Recognition of a DUF3887 protein by an antibody Fv

The target was a DUF3887 domain-containing protein from Nocardiaceae: MDKTTLPGAEARALDLFDLITTSQFEAAGADFDETMTEKLPTDTLANNWAQAISQVGEYDGAGTPTVRRQGDYTVVDIPLRFEAGELVGRVAFQRDGKITGLFFLNPDFVKQH

The starting binder was an antibody Fv: VH: EVQLQQSGPELVKPGASVKVSCKASGYTFTKGLMYWVKQSHGKSLEWIGYIGLKRGKTSYNQKFKGKATLTVDKSSSTAFMHLNSLTSEDSAVYYCARKYWSSSSLDDYWGQGTSVTVSS VL: DIVLTQSPASLAVSLGQRATISCKASQSVTNEFLNSMNWYQQKPGQPPKLLIYATSFRQSAIPARFSGSGSGTDFTLNIHPVQEEDAATYYCQQWYKLPVTFGGGTKLEIK

Backbone model:
């Protein structure tokens, strides 16, 4: 069983959230796989981000990523700081490097899963 | 320990204004959002809005725009809600509540409430 | 605005039995980004106290007899076994979409 993570996944995940937090939503979706592109087109990504900001306040930056292999995926979790506190940005990469998952999670959910 | 101490009860006449204070102690004031919530007697809770404690950015329930104004004074660690043009419909208990998501908990601290009674 | 409809409006439950409180949202309060349903307990003369956040996570120091579940528009708070100190009014609350809204409340009595 290949237990290695995708090389450069941490940096790619940080870049993804930099694009989202600076409203570059088309560029943020560039590496989405086909399923993600259908579920999260540019307008939907923009609206979901705007909704999150309205509720948790302004974005204050990212913390230290953690990276792990989970089945066939490389999963990167990044602490994201907002005025109302911290959420976890999670990015799942396929082995071919495409993004197959993007989530904003409650930190306690991440600890239990 | 975080504590939110609200100002005392107000008995006022229609048309008057009131300023409710919410003083924080026990930690760094500038982290989190301060919610303000109205509860009329025997009724559910209504969210008035929030103010960001670091930057003072506000978000209001449209129902309360023009009625409530939220401010903070960082030097005194105090948040304020100003209610204007009071009517009997404004009679309620008003709460401040500080919200902050930390990596180990959700901080959800409430003041004790301030009773505002508008009577003619 | 997202309307939260609680049922029942009141219930009386024998000590040690199960209390089940329902909250239905007029539109989904979860997506890939947020899970935004909370439950509060309020006793007379006191501010609300957070019991459950993000649908199912217990707040610090909340006993295991309190549990939350649900997704999308349908949410449930369970209290089992019910104890004397659980007599209170319970509110669901969403913060998925502004304005933040609360349910109408459910009064729990112990008989």
């Amino acid at each position: 069983m290949d237990k290695t993570t995708l090389p450069g996944a941490e940096a790619r995940a940080l870049d993804l959230f930099d694009l989202i937090t600076t409203s570059q939503f088309e560029a943020a979706g560039a590496d989405f796989d086909e399923t993600m592109t259908e579920k999260l087109p540019t307008d939907t990504l923009a609206n979901n981000w705007a909704q999150a900001i309205s509720q948790v306040g302004e974005y204050d930056g990212a913390g230290t990523p953690t990276v792990r292999r989970q089945g066939d995926y490389t999963v990167v979790d990044i602490p994201l700081r907002f005025e109302a506190g911290e959420l976890v940005g999670r990015v799942a990469f396929q082995r071919d490097g495409k993004i197959t998952g993007l989530f904003f999670l409650n930190p306690d959910f991440v600890k239990q899963h | 320990e975080v504590q939110l101490q609200q100002s005392g009860p107000e008995l006022v006449k229609p048309g008057a204004s009131v300023k409710v204070s919410c003083k924080a102690s026990g930690y760094t004031f500038t982290k989190g959002l301060m919610y303000w919530v109205k509860q009329s007697h025997g009724k559910s809770l209504e969210w008035i809005g929030y103010i960001g404690l670091k930057r003072g950015k506000t978000s209001y329930n449209q129902k309360f725009k023009g009625k409530a104004t939220l401010t903070v004074d960082k030097s005194s660690s105090t948040a304020f809600m100003h209610l204007n043009s009071l009517t009997s419909e404004d009679s309620a208990v008003y709460y401040c509540a500080r919200k902050y998501w930390s990596s180990s908990s959700l901080d959800d601290y409430w003041g004790q409430g301030t009773s505002v009674t508008v009577s003619s | 605005d997202i309307v939260l409809t609680q049922s029942p409006a009141s219930l009386a439950v024998s000590l040690g039995q199960r209390a089940t409180i329902s909250c239905k949202a007029s539109q989904s309060v979860t997506n890939e980004f947020l899970n935004s349903m909370n439950w509060y307990q309020q006793k007379p003369g006191q501010p609300p106290k957070l019991l459950i956040y993000a649908t199912s996570f217990r707040q610090s120091a909340i006993p295991a007899r309190f549990s939350g579940s649900g997704s999308g528009t349908d949410f449930t708070l369970n209290i089992h076994p019910v104890q004397e100190e659980d007599a209170a009014t319970y509110y669901c609350q969403q913060w998925y979409k502004l304005p933040v809204t609360f349910g109408g409340g459910t009064k729990l009595e112990i008989k």

Binder residues carry the prefix H: or L: for the heavy or light chain, target residues have no prefix, and numbering is sequential along each chain. The site comprised a helix bearing Asn48, Gln51 and Gln55, the loop after it, the acids Glu58 and Asp60, the segment from Glu83 to Leu87, and a stretch running onward from Leu102. All structures and outcomes described here were computed, and none was tested experimentally.

The first mutant carried L:Lys97→Asn in CDR-L3, where the lysine grazed Gln51 and Gln55. Following this substitution, the Fv was predicted to bind about as strongly as before. The shorter, neutral amide made a hydrogen bond to Gln51, perhaps worth little more than the bonds to water it replaced. The starting design was retained.

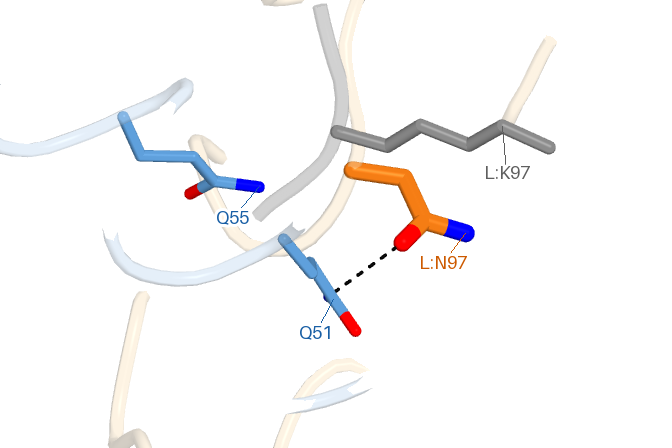
L:Lys97→Asn beside Gln51 and Gln55, with the old side chain gray, the new one orange and target residues blue. Only one of the repeated predictions is pictured each time, with dashes for its possible hydrogen bonds; the text counts only contacts that most of the models share.

L:Glu32→Val replaced a CDR-L1 residue that formed a salt bridge with Lys39, lay against Phe103 and shared a backbone hydrogen bond with Phe104. The change left predicted binding essentially level and was not kept. Valine only brushed Leu102 and Phe103, so the glutamate's interactions were apparently dispensable, or offset by new contacts such as that of L:Leu34 with Gln55.

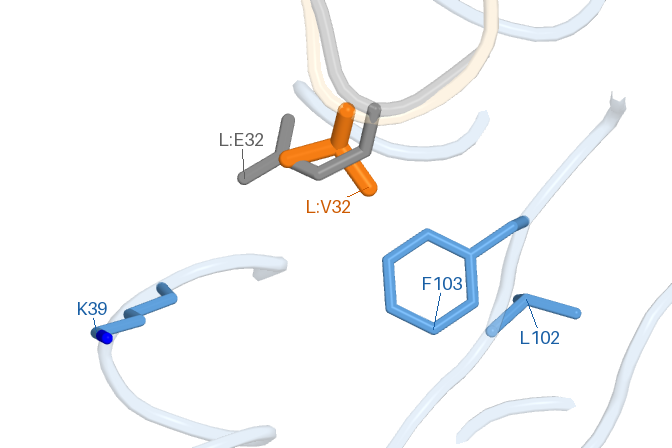
L:Glu32→Val with Lys39, Leu102 and Phe103.

H:Lys57→Trp + H:Ser103→Met altered a CDR-H2 lysine resting on Glu58 and a CDR-H3 serine with a backbone hydrogen bond to Lys111. Against the starting design, this mutant was predicted to bind far more weakly. It could not be placed reliably on the target, leaving open whether either bulkier side chain or the lost charge was responsible.

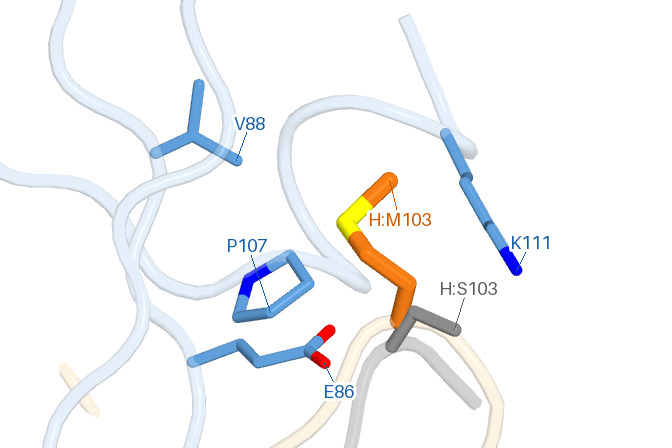
H:Ser103→Met with Glu86, Val88, Pro107 and Lys111.

H:Gly52→Phe + L:Lys97→Asn paired the earlier asparagine with a change in CDR-H2, where glycine scarcely reached Glu83. Following these substitutions, modelled binding was stronger, and the mutant became the best design so far. The phenyl ring lay against Gln55, Val56, Gly57, Glu83 and Ala84, while the asparagine again bonded to Gln51. Since the asparagine alone had been neutral, the gain probably came from the ring filling space between two target segments.

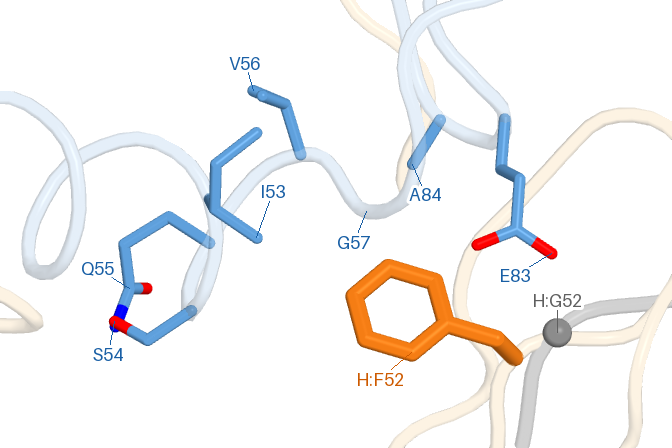
H:Gly52→Phe with Gln55, Val56, Gly57, Glu83 and Ala84.

In H:Gly32→Thr + L:Tyr96→Phe, the CDR-H1 glycine had shared a backbone hydrogen bond with Glu83, and the CDR-L3 tyrosine had lightly touched Gln51. The pair rendered the Fv a less potent binder in the prediction. Phenylalanine made a backbone hydrogen bond to Gln51, but threonine lost the bond to Glu83, and H:Arg55 no longer packed against that residue. Either substitution could have carried the cost.

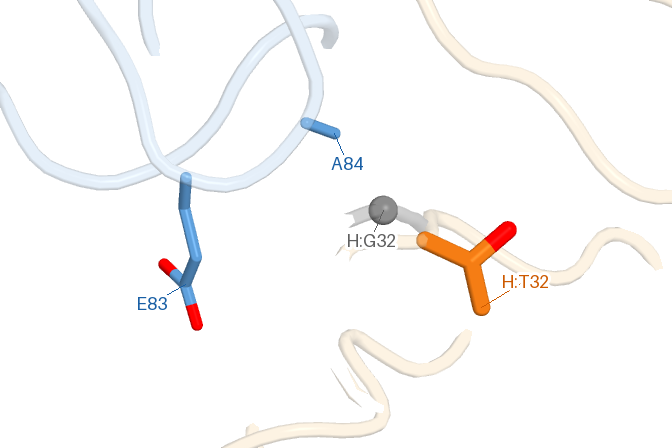
H:Gly32→Thr beside Glu83 and Ala84.

H:Phe52→Leu + L:Asn35→Ser changed the ring spanning the Val56 and Ala84 loops, along with a CDR-L1 asparagine that had no persistent target contact. Relative to the best design so far, the mutant was expected to bind more weakly. Leucine packed against only Gly57 and Glu83, and serine remained out of contact. Reduced coverage was a plausible cause, although an indirect effect of the serine could not be excluded.

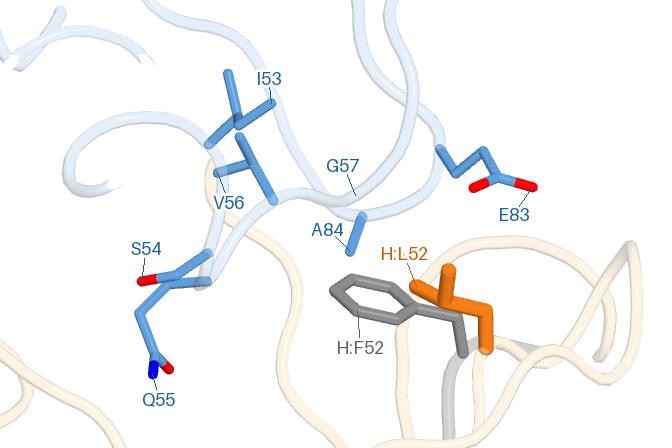
H:Phe52→Leu with Gln55, Val56, Gly57, Glu83 and Ala84.

H:Tyr35→Trp + L:Leu34→Tyr enlarged a CDR-H1 residue at the edge of Gln55 and a CDR-L1 residue lying against Gln51 and Leu105. Following these changes, computed binding was about as strong as before, and neither was kept. Tryptophan found no lasting partner, whereas the new tyrosine hydrogen-bonded to Gln51 and packed against it and Gln55. Small gains and losses may have cancelled.

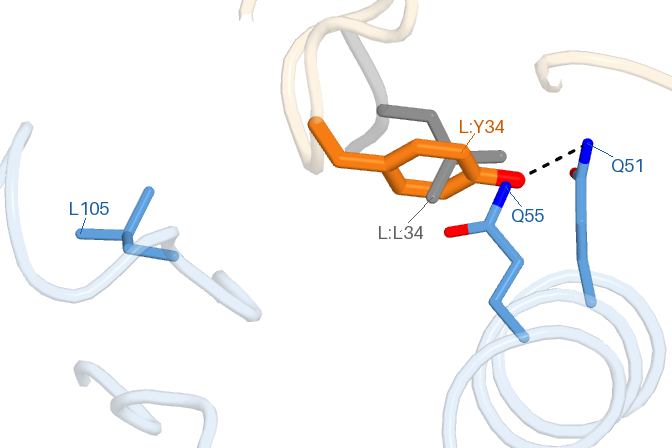
L:Leu34→Tyr with Gln51, Gln55 and Leu105.

H:Phe52→Val + L:Glu32→Asn replaced the ring between the target loops and a glutamate that now only skimmed Lys39 and Phe104. The combination rendered predicted binding far weaker, and no dependable binding geometry emerged. A short, β-branched valine probably could not span the surface the ring had covered, but its effect was not separated from that of the asparagine.

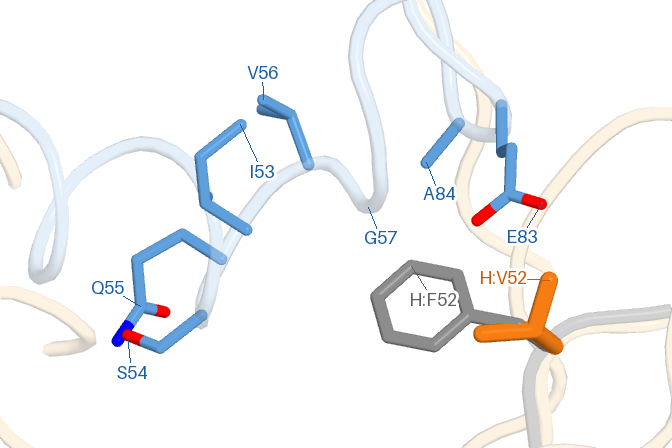
H:Phe52→Val with Gln55, Val56, Gly57, Glu83 and Ala84.

H:Phe52→Gly + H:Trp101→Tyr removed the same ring and changed a CDR-H3 tryptophan that touched Leu87 and paired its backbone with those of Ala84 and Glu86. Compared with the best design so far, the mutant had weaker modelled binding. Tyrosine preserved the backbone pairing, met Gly85 and hydrogen-bonded to Asn106, while glycine hardly touched Glu83. The vacancy at H:52 seemed the likelier cause.

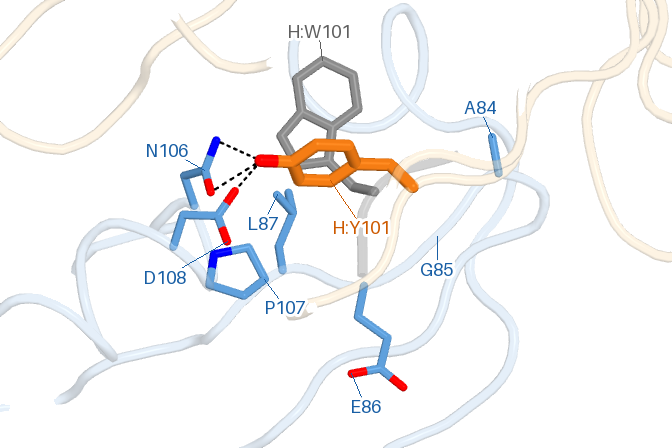
H:Trp101→Tyr with Ala84, Gly85, Glu86, Leu87 and Asn106.

L:Glu32→Gly removed the acidic side chain from the CDR-L1 position loosely touching Lys39 and Phe104. Following this substitution, the Fv was predicted to bind more strongly, and the glycine was carried forward. It lay near Asn48 and Gln51, and its neighbours L:Phe33 and L:Leu34 both gained backbone hydrogen bonds to Gln51, although L:Asn97 lost its own bond there. L:Leu34 also reached Leu87. Since valine had brought no benefit earlier, glycine's backbone freedom probably mattered more than removal of the charge, letting the loop settle against the helix.

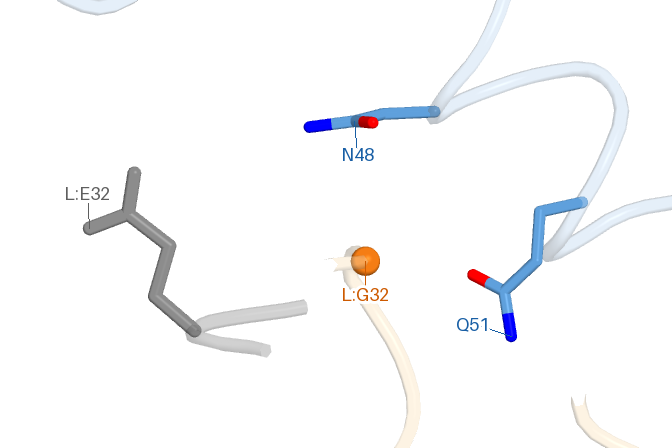
L:Glu32→Gly beside Asn48 and Gln51, with the old binder superimposed on the new pose.

L:Tyr96→Phe, now made alone, deleted the hydroxyl from a ring resting on Gln51. This rendered the Fv a far less potent binder in the model. Phenylalanine still packed against Gln51 and made a backbone hydrogen bond to it, but L:Phe33 and L:Leu34 lost theirs, and L:Leu34 left Leu87. The hydroxyl may have supported the arrangement of CDR-L1 indirectly, since its own target contacts did not explain so large a loss.

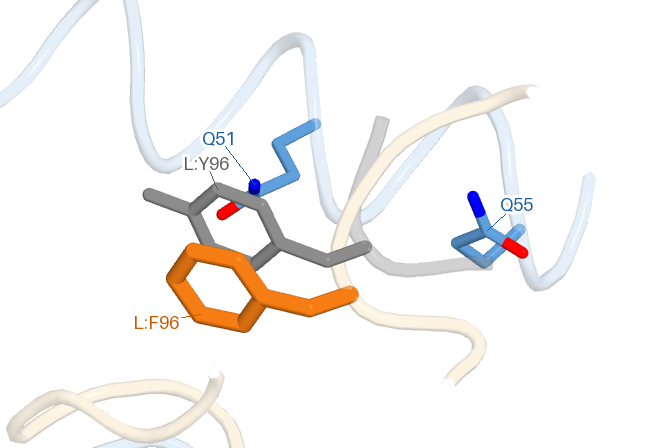
L:Tyr96→Phe beside Gln51 and Gln55.

L:Leu34→Ile moved the branch point of a residue that contacted Ala52 and Leu87 and made a backbone hydrogen bond to Gln51. Against the best design so far, the mutant was computed to bind more weakly. Isoleucine kept both nonpolar contacts, yet neither it nor L:Phe33 bonded to Gln51. Branching next to the main chain may have disfavoured the loop conformation those bonds required.

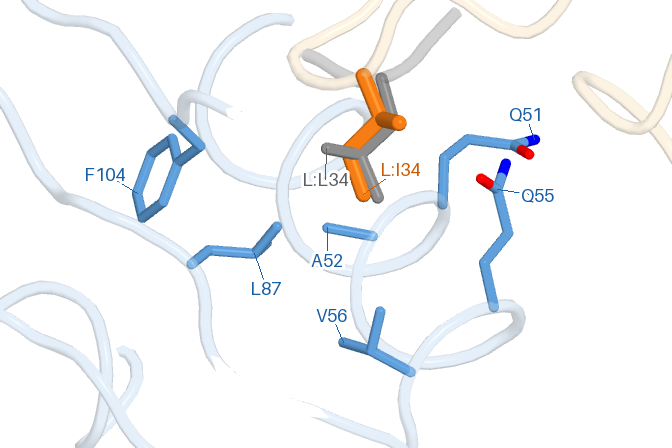
L:Leu34→Ile with Gln51, Ala52 and Leu87.

In L:Asn31→Tyr + L:Phe33→Tyr, the asparagine had just reached Asn48, while the phenylalanine had nestled among Leu45, Asn48, Trp49, Leu102 and Phe104. Following these substitutions, expected binding was weaker. L:Tyr31 made no stable contact, L:Tyr33 retained only Phe104, and the loop's backbone bonds to Gln51 disappeared. A hydroxyl was probably unwelcome in this largely hydrophobic pocket, though L:Tyr31 might also have disturbed the loop.

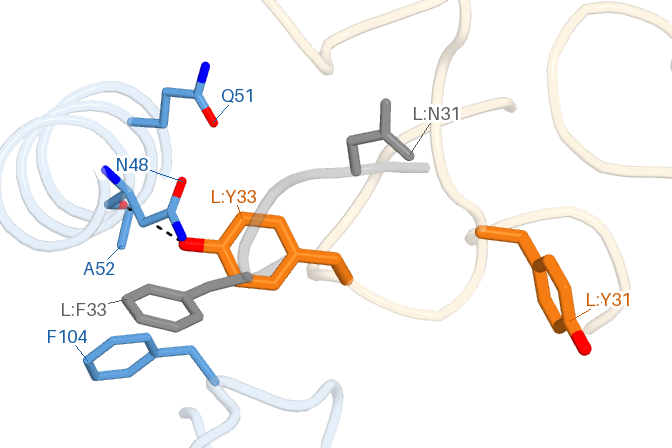
L:Asn31→Tyr + L:Phe33→Tyr with Asn48, Gln51, Ala52 and Phe104, the old binder superimposed on the new pose.

H:Ser103→Asn changed a CDR-H3 residue in glancing contact with Pro107, Asp108 and Lys111. It rendered predicted binding neither appreciably stronger nor weaker, and serine was retained. Asparagine stayed at the margins of Pro107 and Asp108, suggesting a peripheral position where either small polar side chain would serve.

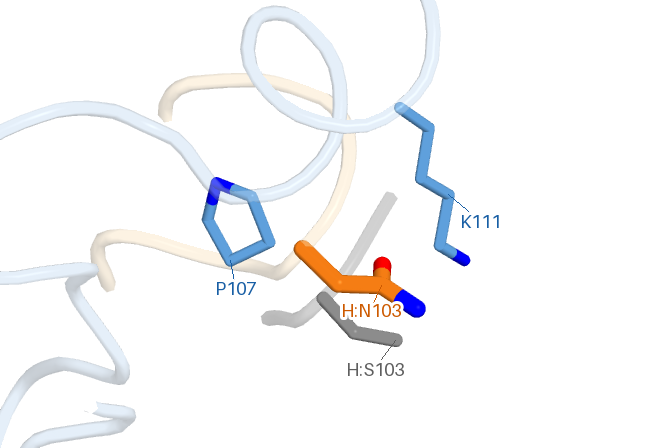
H:Ser103→Asn beside Pro107 and Lys111.

H:Phe52→Met + H:Trp101→Ser exchanged two aromatics, the first then touching Val56, Gly57, Glu83 and Ala84, the second Gly85, Leu87 and Asn106. The mutant and the best design so far were predicted to bind about equally, so the aromatics stayed. Methionine kept all of the ring's partners except Val56, perhaps because its flexible chain could follow the surface. Serine lost the tryptophan's packing but preserved the backbone bonds to Ala84 and Glu86, suggesting that H:101 worked mainly through its main chain.

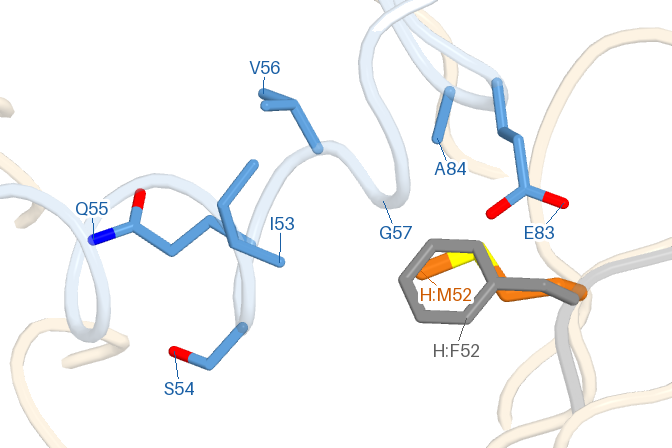
H:Phe52→Met with Val56, Gly57, Glu83 and Ala84.

H:Arg55→Tyr + L:Phe33→Ile replaced the CDR-H2 arginine that formed salt bridges with Glu58, Asp60 and Glu83, and the ring in the pocket by Trp49. Following these changes, modelled binding was weaker. Tyrosine merely leaned on Glu83, isoleucine reached only Asn48 and Phe104, and the CDR-L1 backbone bonds to Gln51 were lost. Both the missing charge and the poorly filled pocket could have contributed.

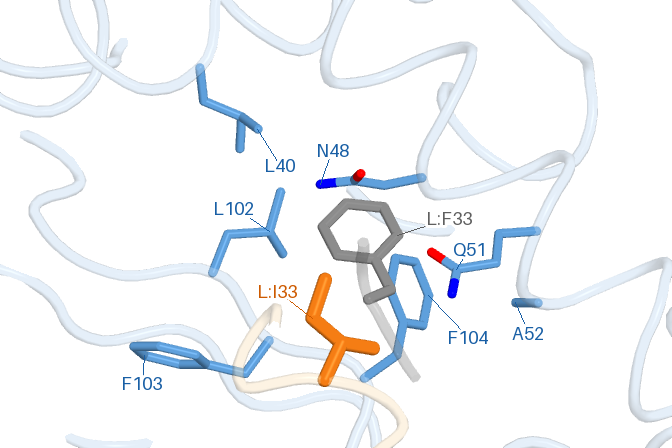
L:Phe33→Ile with Leu40, Asn48, Gln51, Leu102 and Phe104.

H:Tyr50→Ser + H:Ser105→Gly trimmed a CDR-H2 tyrosine that lay against Ser54 and hydrogen-bonded to its backbone, and a CDR-H3 serine that grazed Asp108. The pair rendered the Fv a more potent binder in the prediction, and both were kept. H:Ser50 had no regular target partner and H:Gly105 only brushed Asn106, so their own contacts did not explain the gain. Elsewhere, H:Ser103 met Pro107, L:Trp95 met Gln51, and L:Asn31 gained a backbone hydrogen bond to Asn48, while H:Gly32 lost its bond to Glu83. One or both smaller residues may have let the Fv seat itself differently.

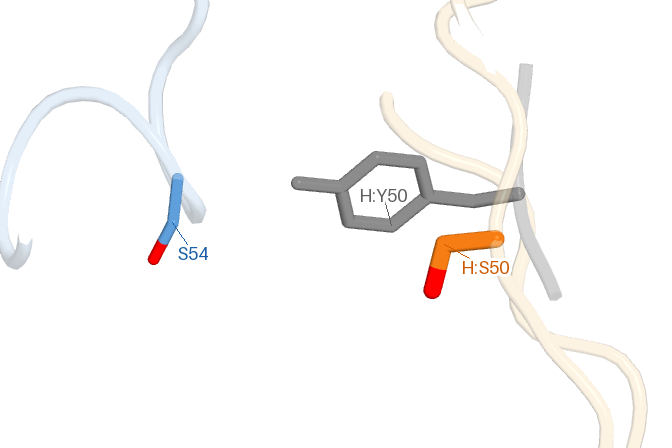
H:Tyr50→Ser beside Ser54.

The best design overall combined H:Tyr50→Ser + H:Gly52→Phe + H:Ser105→Gly + L:Glu32→Gly + L:Lys97→Asn. Its interface was modelled with confidence, and it was predicted to bind far better than the starting Fv.

Its sequence was: VH: EVQLQQSGPELVKPGASVKVSCKASGYTFTKGLMYWVKQSHGKSLEWIGSIFLKRGKTSYNQKFKGKATLTVDKSSSTAFMHLNSLTSEDSAVYYCARKYWSSSGLDDYWGQGTSVTVSS VL: DIVLTQSPASLAVSLGQRATISCKASQSVTNGFLNSMNWYQQKPGQPPKLLIYATSFRQSAIPARFSGSGSGTDFTLNIHPVQEEDAATYYCQQWYNLPVTFGGGTKLEIK

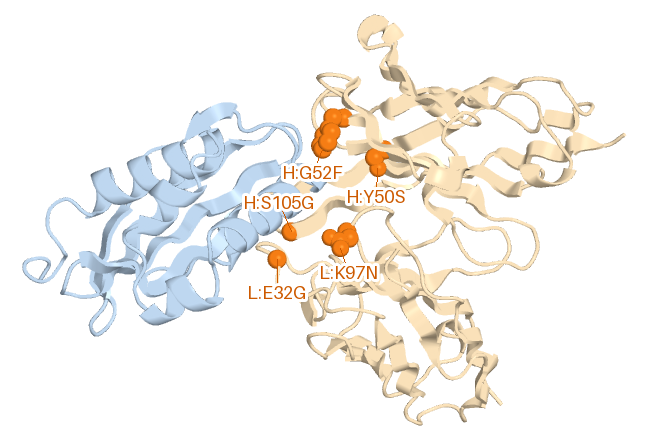
The final complex, with the target pale blue, the binder pale orange and side chains that differ from the start as orange spheres.

On the heavy chain, the predictions favored a large hydrophobic side chain at H:52, bridging the Val56 and Ala84 loops. Phenylalanine served, and methionine appeared tolerated, whereas double mutants that replaced the ring with leucine, valine or glycine fared worse. The favored designs also kept a positive H:Arg55 facing Glu58, Asp60 and Glu83, though its contribution was never isolated, and backbone pairing of H:101 with Ala84 and Glu86, where side-chain identity seemed less important. Small residues at H:50 and H:105 were favored as a pair.

On the light chain, the predictions favored phenylalanine at L:33 in the hydrophobic pocket, flanked by a flexible glycine at L:32 and leucine at L:34, with tyrosine at L:96. This arrangement directed CDR-L1 backbone hydrogen bonds to Gln51, and every mutant that lost them had weaker predicted binding. The models argued against phenylalanine at L:96, isoleucine at L:34, the combinations placing tyrosine or isoleucine at L:33, and H:Trp57 together with H:Met103. Across the site, they rewarded well-covered surfaces and well-seated loops more consistently than added side-chain hydrogen bonds.